User: A helix methionine, surrounded by binder side chains, marks this site on the sulfurtransferase complex subunit TusB from Methanomassiliicoccales.

The target is: MRSKLFIMLKSPHEFTGYDLVRSMGEGAPSAALLFEDAVLFAANAKKGKEIGSVVKDVYVIKDDWEARGLPLAMPGFKIVDYSEAVDLIMERFEQTITV

The starting minibinder is: DRLEKFLSFAELFIEKYGLEVEKFEITSDNKVEIIAYKKDGSVRAKFVADIEGDLEELIVEKN

Predicted complex (target, then binder):
Amino acid sequence: MRSKLFIMLKSPHEFTGYDLVRSMGEGAPSAALLFEDAVLFAANAKKGKEIGSVVKDVYVIKDDWEARGLPLAMPGFKIVDYSEAVDLIMERFEQTITV
Amino acid sequence: DRLEKFLSFAELFIEKYGLEVEKFEITSDNKVEIIAYKKDGSVRAKFVADIEGDLEELIVEKN
Repeated sequence: MRSKLFIMLKSPHEFTGYDLVRSMGEGAPSAALLFEDAVLFAANAKKGKEIGSVVKDVYVIKDDWEARGLPLAMPGFKIVDYSEAVDLIMERFEQTITV
Repeated sequence: DRLEKFLSFAELFIEKYGLEVEKFEITSDNKVEIIAYKKDGSVRAKFVADIEGDLEELIVEKN
């Protein structure tokens, strides 16, 4: 079982991959890394709790988050810059997959 | 510019981990595709963005 970092790109209203993330993340610690409009999961407590229930950790790309200027509704989500994201992908997880 | 951000992000991977670029092209459906790998076979990465620079796919496989 390989630890997985799920790259999420779609907004909370467009995202439909909860079952896939749950099933592929089974048996090993998994996380989500939110790019683009997916950062909006961090601004919506209902949607943020939904994705947080299927992965252990949620990371949010700083540049995408700051571009939107919204208050953080999910204080447990971790804001990371591109250099930290590279380290996550290369050093913390065995596989990275876009969902 | 979002495309410049995408290219810089891919460049961070390539530079930090000594990857070699196997492919860098605009595909027939107007996507920017970069494939990079480490020569010892330990890492292979695929980055895809649209022509405006919005990330569409990121896959990293490690052996």

How do they meet?

Advisor: The binder's first helix lies along the target helix carrying that methionine, Met90, while its fourth strand pairs with the target strand around Thr96. All structures and binding effects here come from prediction, not laboratory measurement.

User: Each change is to the binder, made on the current lead. What about asparagine in place of Val60, which packs against target Ile89 and Thr96 and pairs backbones with the latter?

Advisor: It underperforms the starting design in silico, with no reliable pose. A polar amide probably suits target Ile89 less well than valine, which also favors strands.

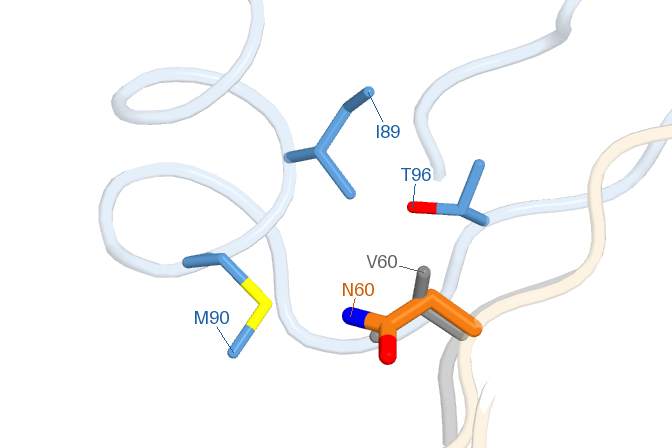
Asparagine (orange) in place of Val60 (gray), with target Ile89, Met90 and Thr96 (blue). The close-ups each come from a single predicted structure, whose polar contacts are dashed; the text follows the consensus of the predictions, so the two can differ.

User: And glutamate in place of Tyr17, which rests on target Val86, Met90 and Glu91 and hydrogen-bonds to Glu91?

Advisor: Predicted binding is about unchanged, so the starting design stays. Glutamate loses target Glu91 and sits near the like-charged Asp87, but still reaches Val86 and Met90. That packing may matter more than the hydrogen bond.

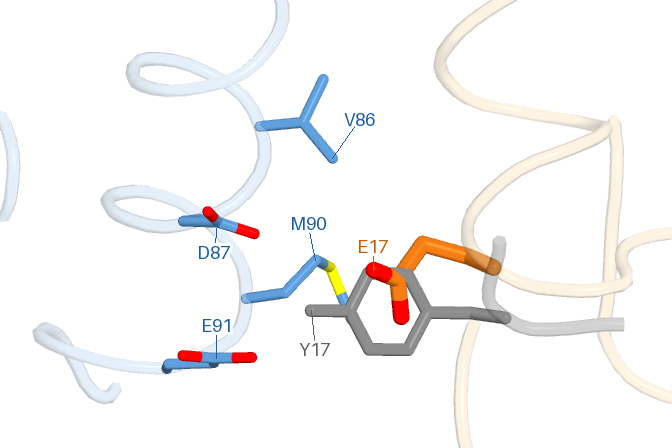
Glutamate in place of Tyr17, with target Val86, Asp87, Met90 and Glu91.

User: Take histidine in place of both Phe9 and Glu57, valine in place of Ile59, and glutamate in place of Lys62. Phe9 contacts target Phe35, Tyr82, Ala85 and Val86, Lys62 hydrogen-bonds to the target backbone at Ile89, Met90 and Phe93, and the others only graze the surface.

Advisor: This is a far poorer predicted binder, without a dependable pose. Glutamate cannot donate lysine's hydrogen bonds, and histidine is more polar than phenylalanine, but the causes cannot be separated.

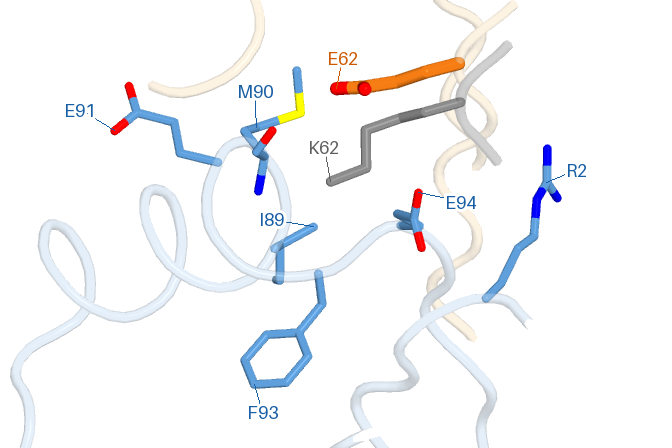
Glutamate in place of Lys62, with target Arg2, Ile89, Met90, Phe93 and Glu94.

User: What about aspartate in place of Gly53, a loop residue without lasting target contact?

Advisor: The predicted effect is negative, and the placement uncertain. Contacts don't explain it; the loop may need glycine's flexibility.

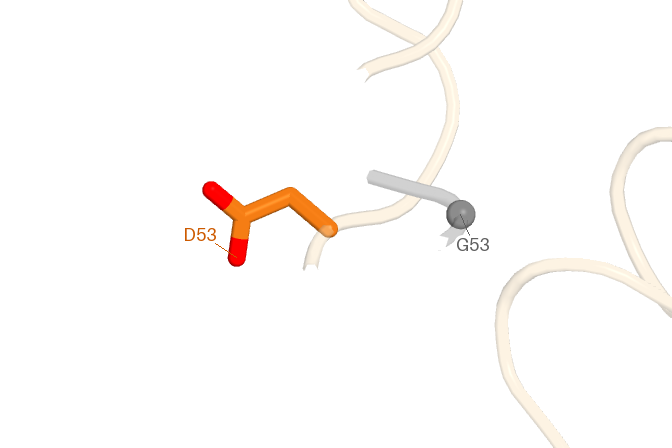
Aspartate in place of Gly53, overlaid on the earlier pose.

User: Consider tyrosine in place of Phe13, leucine in place of Tyr17, glutamine in place of Glu56 and asparagine in place of Glu57. Both rings cover target Val86 and Met90, while the glutamates brush target Leu9 and Thr98.

Advisor: The design is inferior by the score and has no trustworthy pose. Burying a hydroxyl at position 13 could be costly, though that change is not isolated.

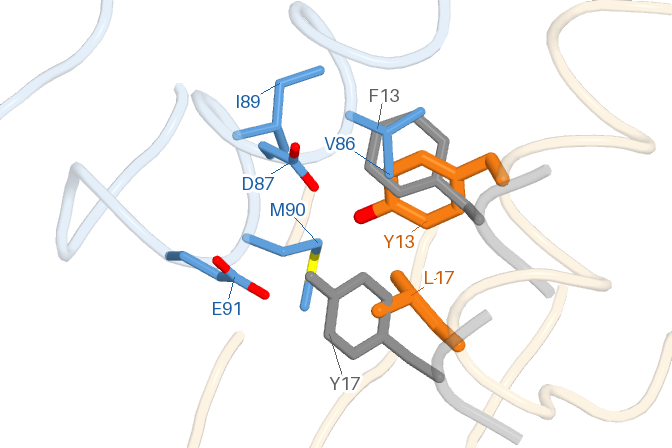
Tyrosine in place of Phe13 and leucine in place of Tyr17, with target Val86, Ile89, Met90 and Glu91.

User: Binder Leu58 touches target Ile7, and its backbone hydrogen-bonds to target Thr98. How does lysine in place of Leu58 fare?

Advisor: It is predicted to weaken binding greatly. No clear pose emerges, plausibly because a charge now faces a nonpolar patch.

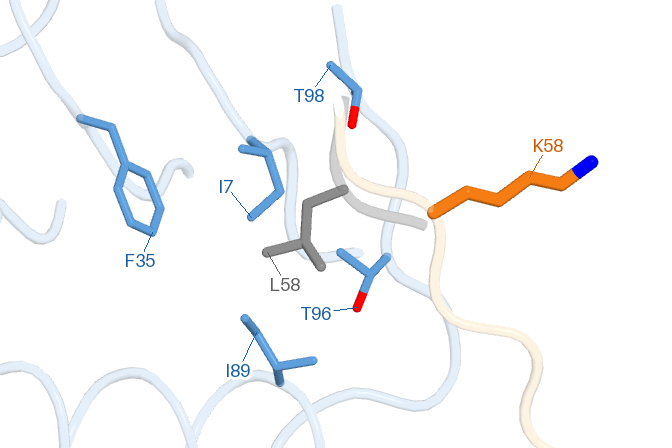
Lysine in place of Leu58, with target Ile7, Phe35 and Thr98.

User: And histidine in place of that same Leu58?

Advisor: It underperforms badly in silico, again without a settled pose. Its flat, polar ring probably fits target Ile7 poorly.

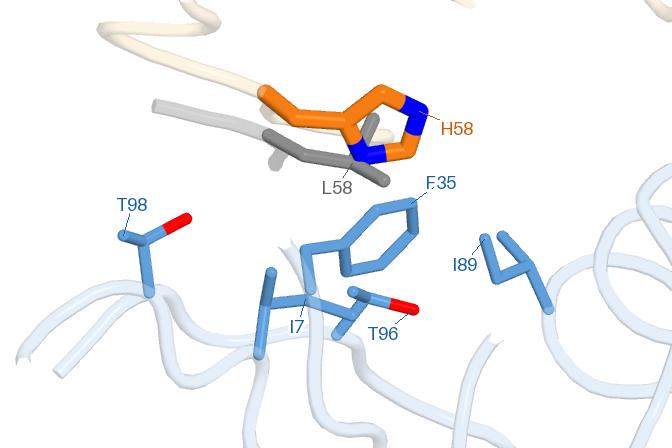
Histidine in place of Leu58, with target Ile7, Phe35 and Thr98.

User: What about glutamate in place of Leu58?

Advisor: It is a poorer predicted binder, less drastically so, and cannot be placed reliably. Basic, polar and acidic replacements all lose, suggesting that this spot favors hydrocarbon.

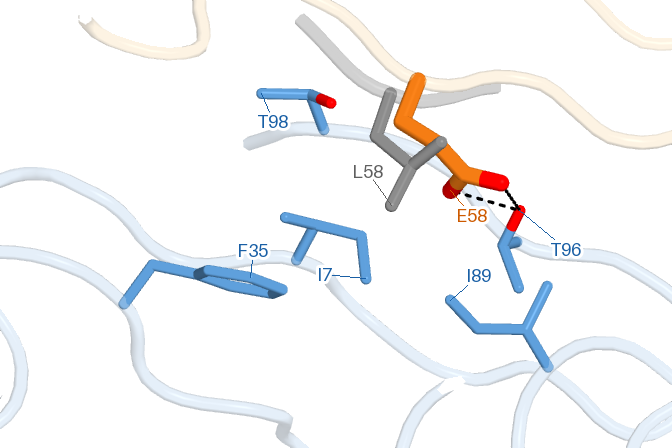
Glutamate in place of Leu58, with target Ile7, Phe35 and Thr98.

User: How about histidine in place of Leu55? This loop leucine lies against target Leu9 and Phe35, its backbone hydrogen-bonded to target Glu36.

Advisor: It far outperforms the starting design in silico and becomes the current lead. The histidine makes no persistent target contact. However, binder Lys5 gains a salt bridge to target Glu36, binder Arg2 settles against that glutamate, and binder Asp54 no longer sits near its like charge. Binder Phe9 reaches target Ile89, while binder Leu58 leaves target Ile7. The benefit seems indirect, perhaps from a loop shift that improves charge pairing.

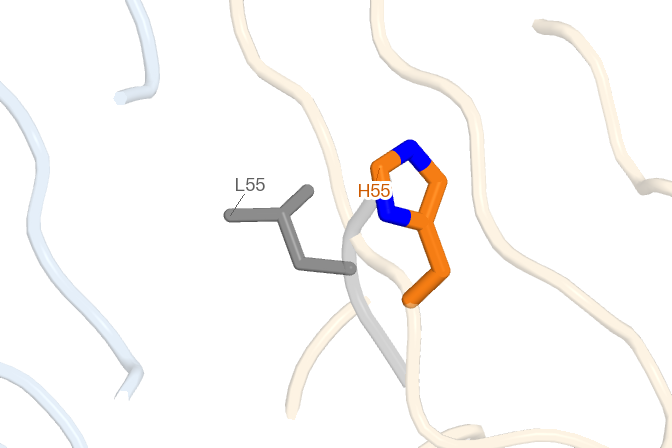
Histidine in place of Leu55, with the old binder overlaid on the new pose.

User: Take valine in place of Phe9, tyrosine in place of Lys16, tryptophan in place of Tyr17 and phenylalanine in place of Leu58. In order, the old residues meet the target at the Phe35 patch, Ser83 and Asp87, the Met90 region, and Thr96 and Thr98.

Advisor: The predicted effect is strongly negative, with no credible pose. Valine may underfill the patch, and tyrosine cannot keep the salt bridge to target Asp87, but neither is tested alone.

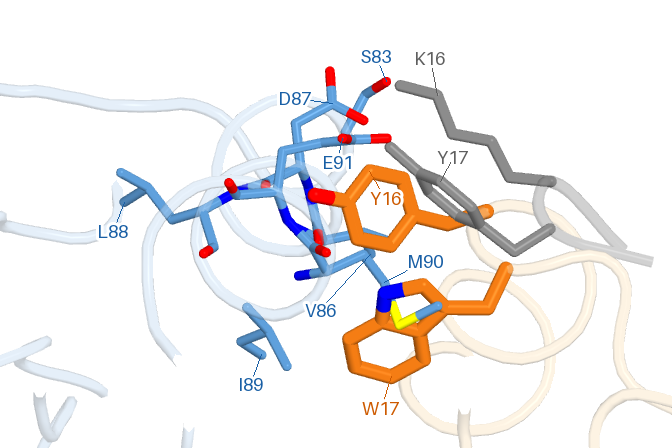
Tyrosine in place of Lys16 and tryptophan in place of Tyr17, overlaid on the earlier pose with target Ser83, Asp87, Met90 and Glu91.

User: What of isoleucine in place of Phe9, threonine in place of Phe13, glutamate in place of Lys16 and serine in place of Ile59? Both rings contact target Val86 and Ile89, Lys16 pairs with target Asp87, and Ile59 skims target Thr96.

Advisor: The design is far inferior by the score, and its pose is unresolved. Smaller side chains on the nonpolar face and an acid beside target Asp87 may both contribute.

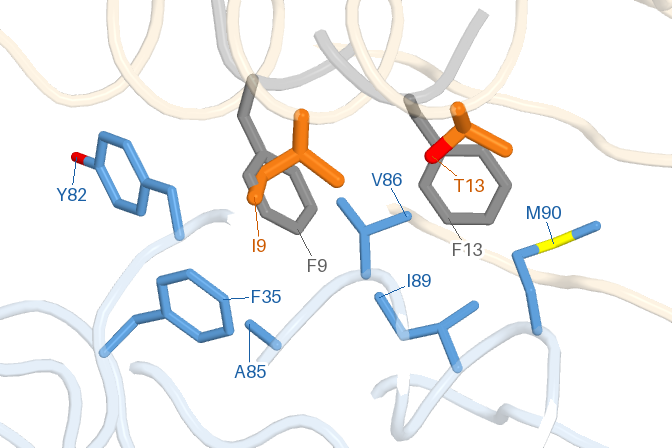
Isoleucine in place of Phe9 and threonine in place of Phe13, with target Phe35, Tyr82, Val86, Ile89 and Met90.

User: And glutamine in place of Lys5, which forms salt bridges with target Glu36, Asp63 and Asp64?

Advisor: It is predicted to weaken binding sharply. Glutamine hydrogen-bonds to target Tyr82 instead. Binder Arg2 now bridges to target Glu36, but binder Glu56 approaches that acid too, and binder Glu61 loses its polar links to target Arg2 and Gln95. In this lead, the lysine's charge apparently matters.

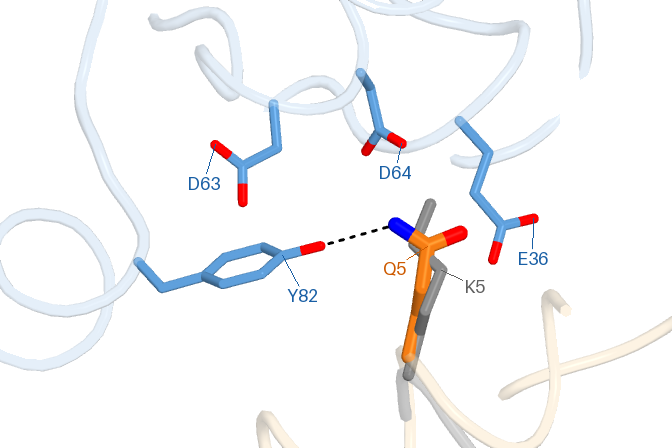
Glutamine in place of Lys5, with target Glu36, Asp63, Asp64 and Tyr82.

User: What about isoleucine in place of Asp54, which now has no regular target contact?

Advisor: That makes a much poorer predicted binder. Isoleucine finds no stable contact either. Binder Glu56 moves near the like-charged target Glu36, but the contacts hardly explain so large a loss.

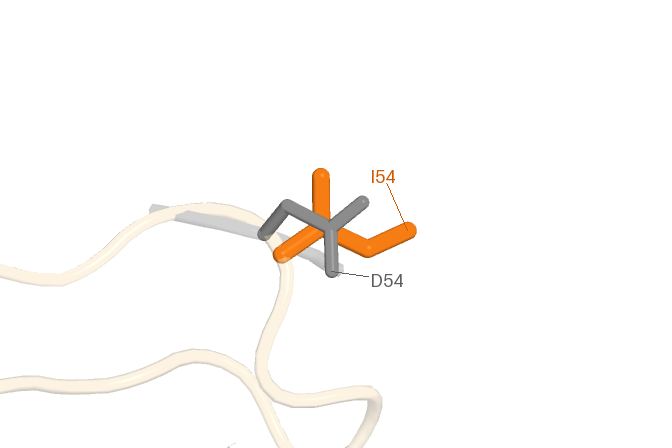
Isoleucine in place of Asp54.

User: And lysine in place of the binder's Arg2, which leans on target Glu36?

Advisor: It underperforms in silico. Lysine keeps the contact, while binder Glu56 again nears target Glu36. That repulsion may contribute, though the cause is unclear.

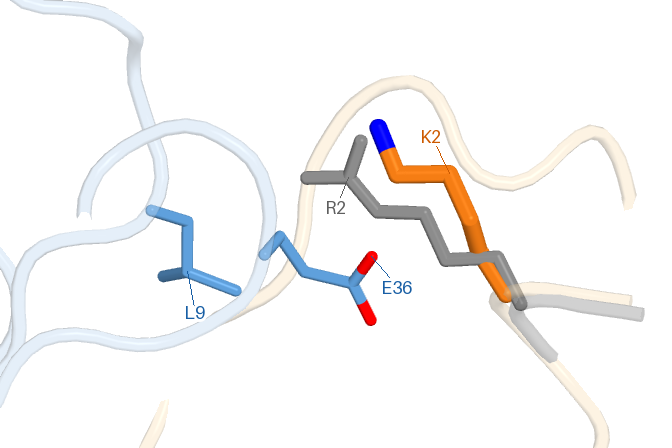
Lysine in place of binder Arg2, with target Leu9 and Glu36.

User: How about proline in place of Glu61, which forms a salt bridge with the target's Arg2 and hydrogen-bonds to its Gln95?

Advisor: The predicted effect is heavily negative, leaving no convincing pose. Proline cannot make those side-chain bonds and probably distorts the pairing strand.

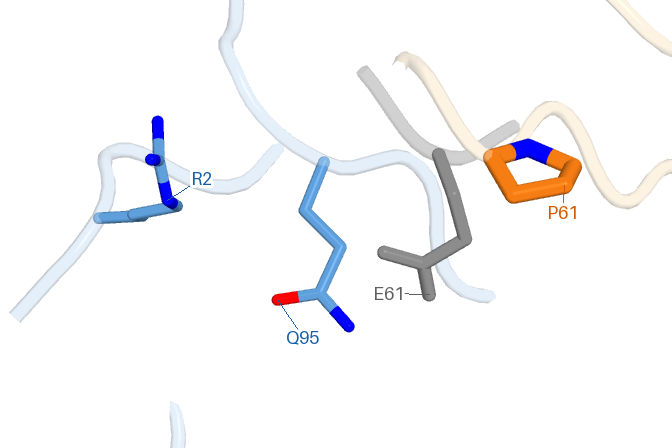
Proline in place of Glu61, with target Arg2 and Gln95.

User: Consider serine in place of both Lys5 and Glu57, aspartate in place of Phe9, and lysine in place of Leu12. Lys5 meets the target's acidic cluster, Glu57 its Thr98, and Phe9 and Leu12 its Tyr82 and Val86.

Advisor: This underperforms severely in silico and has no firm placement. Charges on the helix's nonpolar face are a likely cause, although the lost salt bridges could also count.

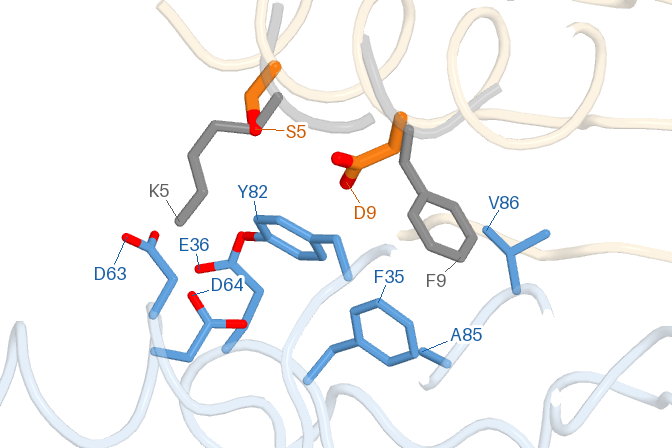
Aspartate in place of Phe9 and serine in place of Lys5, overlaid on the earlier pose with target Phe35, Glu36, Asp64, Tyr82 and Val86.

User: Take tyrosine in place of Leu12, glutamate in place of Lys16, lysine in place of Glu57 and alanine in place of Lys62. The originals touch, respectively, target Tyr82 and Val86, Ser83 and Asp87, Thr98, and the backbone around Met90.

Advisor: It is a far poorer predicted binder, with an uncertain pose. Alanine cannot cap the target helix's end as lysine can, and glutamate may repel target Asp87, but individual effects are unknown.

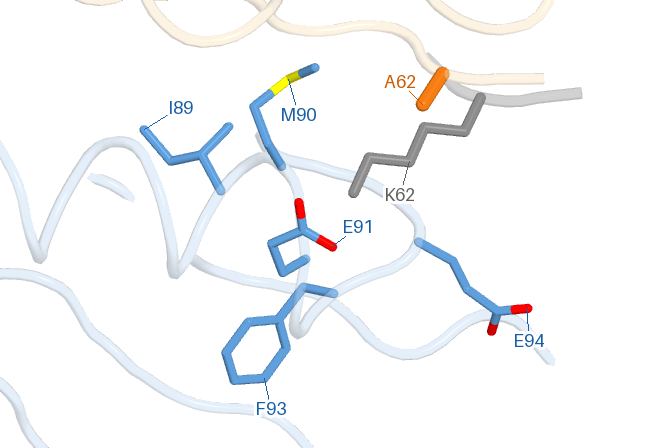
Alanine in place of Lys62, overlaid on the earlier pose with target Ile89, Met90, Phe93 and Glu94.

User: What of glutamine in place of Lys5, leucine in place of both Phe13 and His55, and isoleucine in place of Asp54? Lys5 bridges to the target's acids, Phe13 covers its Val86, Ile89 and Met90, and the loop residues lack steady contacts.

Advisor: The design is superior by the score and becomes the current lead. The restored Leu55 regains target Leu9, Phe35 and Glu36, and Ile54 packs against Glu36. Leu13 holds target Val86 and Met90. Binder Leu58 recovers target Ile7, though binder Phe9 loses target Ala85 and Ile89.

Gln5 only grazes the target, but binder Arg2 forms salt bridges with target Glu36 and Asp64, perhaps taking over the lysine's role. Gln5 and Ile54 each do much worse alone, so their effects appear to depend on context. Possibly the loop docks better once Leu55 no longer brings an aspartate toward target Glu36, but no single change earns the credit.

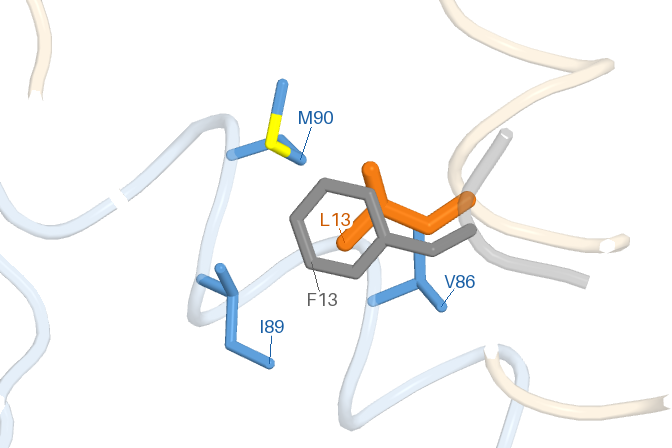
Leucine in place of Phe13, with target Val86, Ile89 and Met90.

User: Consider tyrosine in place of Arg2, phenylalanine in place of both Tyr17 and Leu58, and glutamine in place of Glu61. Binder Arg2 and Glu61 make the salt bridges described, Tyr17 hydrogen-bonds to target Glu91, and Leu58 contacts target Ile7, Phe35 and Thr96.

Advisor: This is predicted to weaken binding greatly, and no reliable pose results. Lost charge pairs or crowding at position 58 could be responsible.

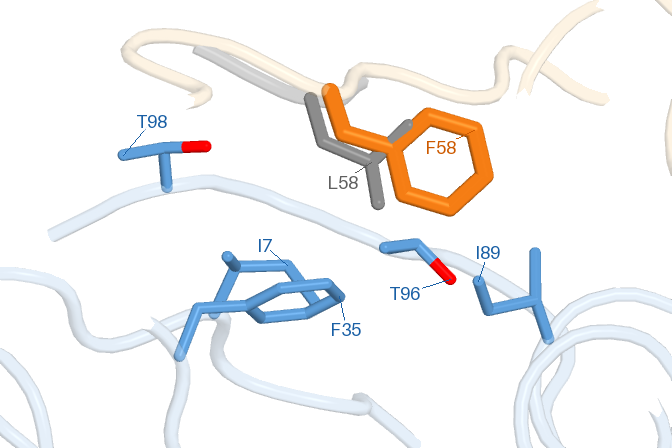
Phenylalanine in place of Leu58, overlaid on the earlier pose with target Ile7, Phe35, Thr96 and Thr98.

User: Which design is best overall?

Advisor: The one carrying Gln5, Leu13 and Ile54, with the original Leu55 restored. It is a far better predicted binder than the start, with a confidently modelled interface.

Its sequence is: DRLEQFLSFAELLIEKYGLEVEKFEITSDNKVEIIAYKKDGSVRAKFVADIEGILEELIVEKN

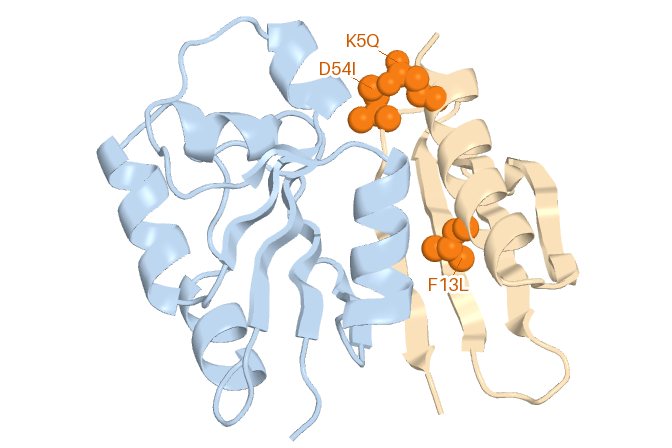
The final complex, with the target pale blue, the binder pale orange and side chains differing from the start as orange spheres.

User: What does this target want from a binder?

Advisor: The predictions favor nonpolar side chains at binder positions 9, 12 and 13, covering target Phe35, Tyr82, Val86 and Met90. They also favor keeping binder Lys16 beside target Asp87 and binder Lys62 at the target helix's end, though all this rests on combined changes. Position 17 tolerates glutamate.

Along the binder strand, they favor Leu58 and Val60 for packing and backbone pairing with target Thr98 and Thr96, and Glu61 facing target Arg2. Target Glu36 and Asp64 appear to want a positive partner from binder position 2 or 5, and loop positions 54 and 55 seem best chosen together.

The predictions disfavor polar or charged residues at binder position 58, asparagine at 60, proline at 61, aspartate at 53 and, more tentatively, any acid close to target Glu36.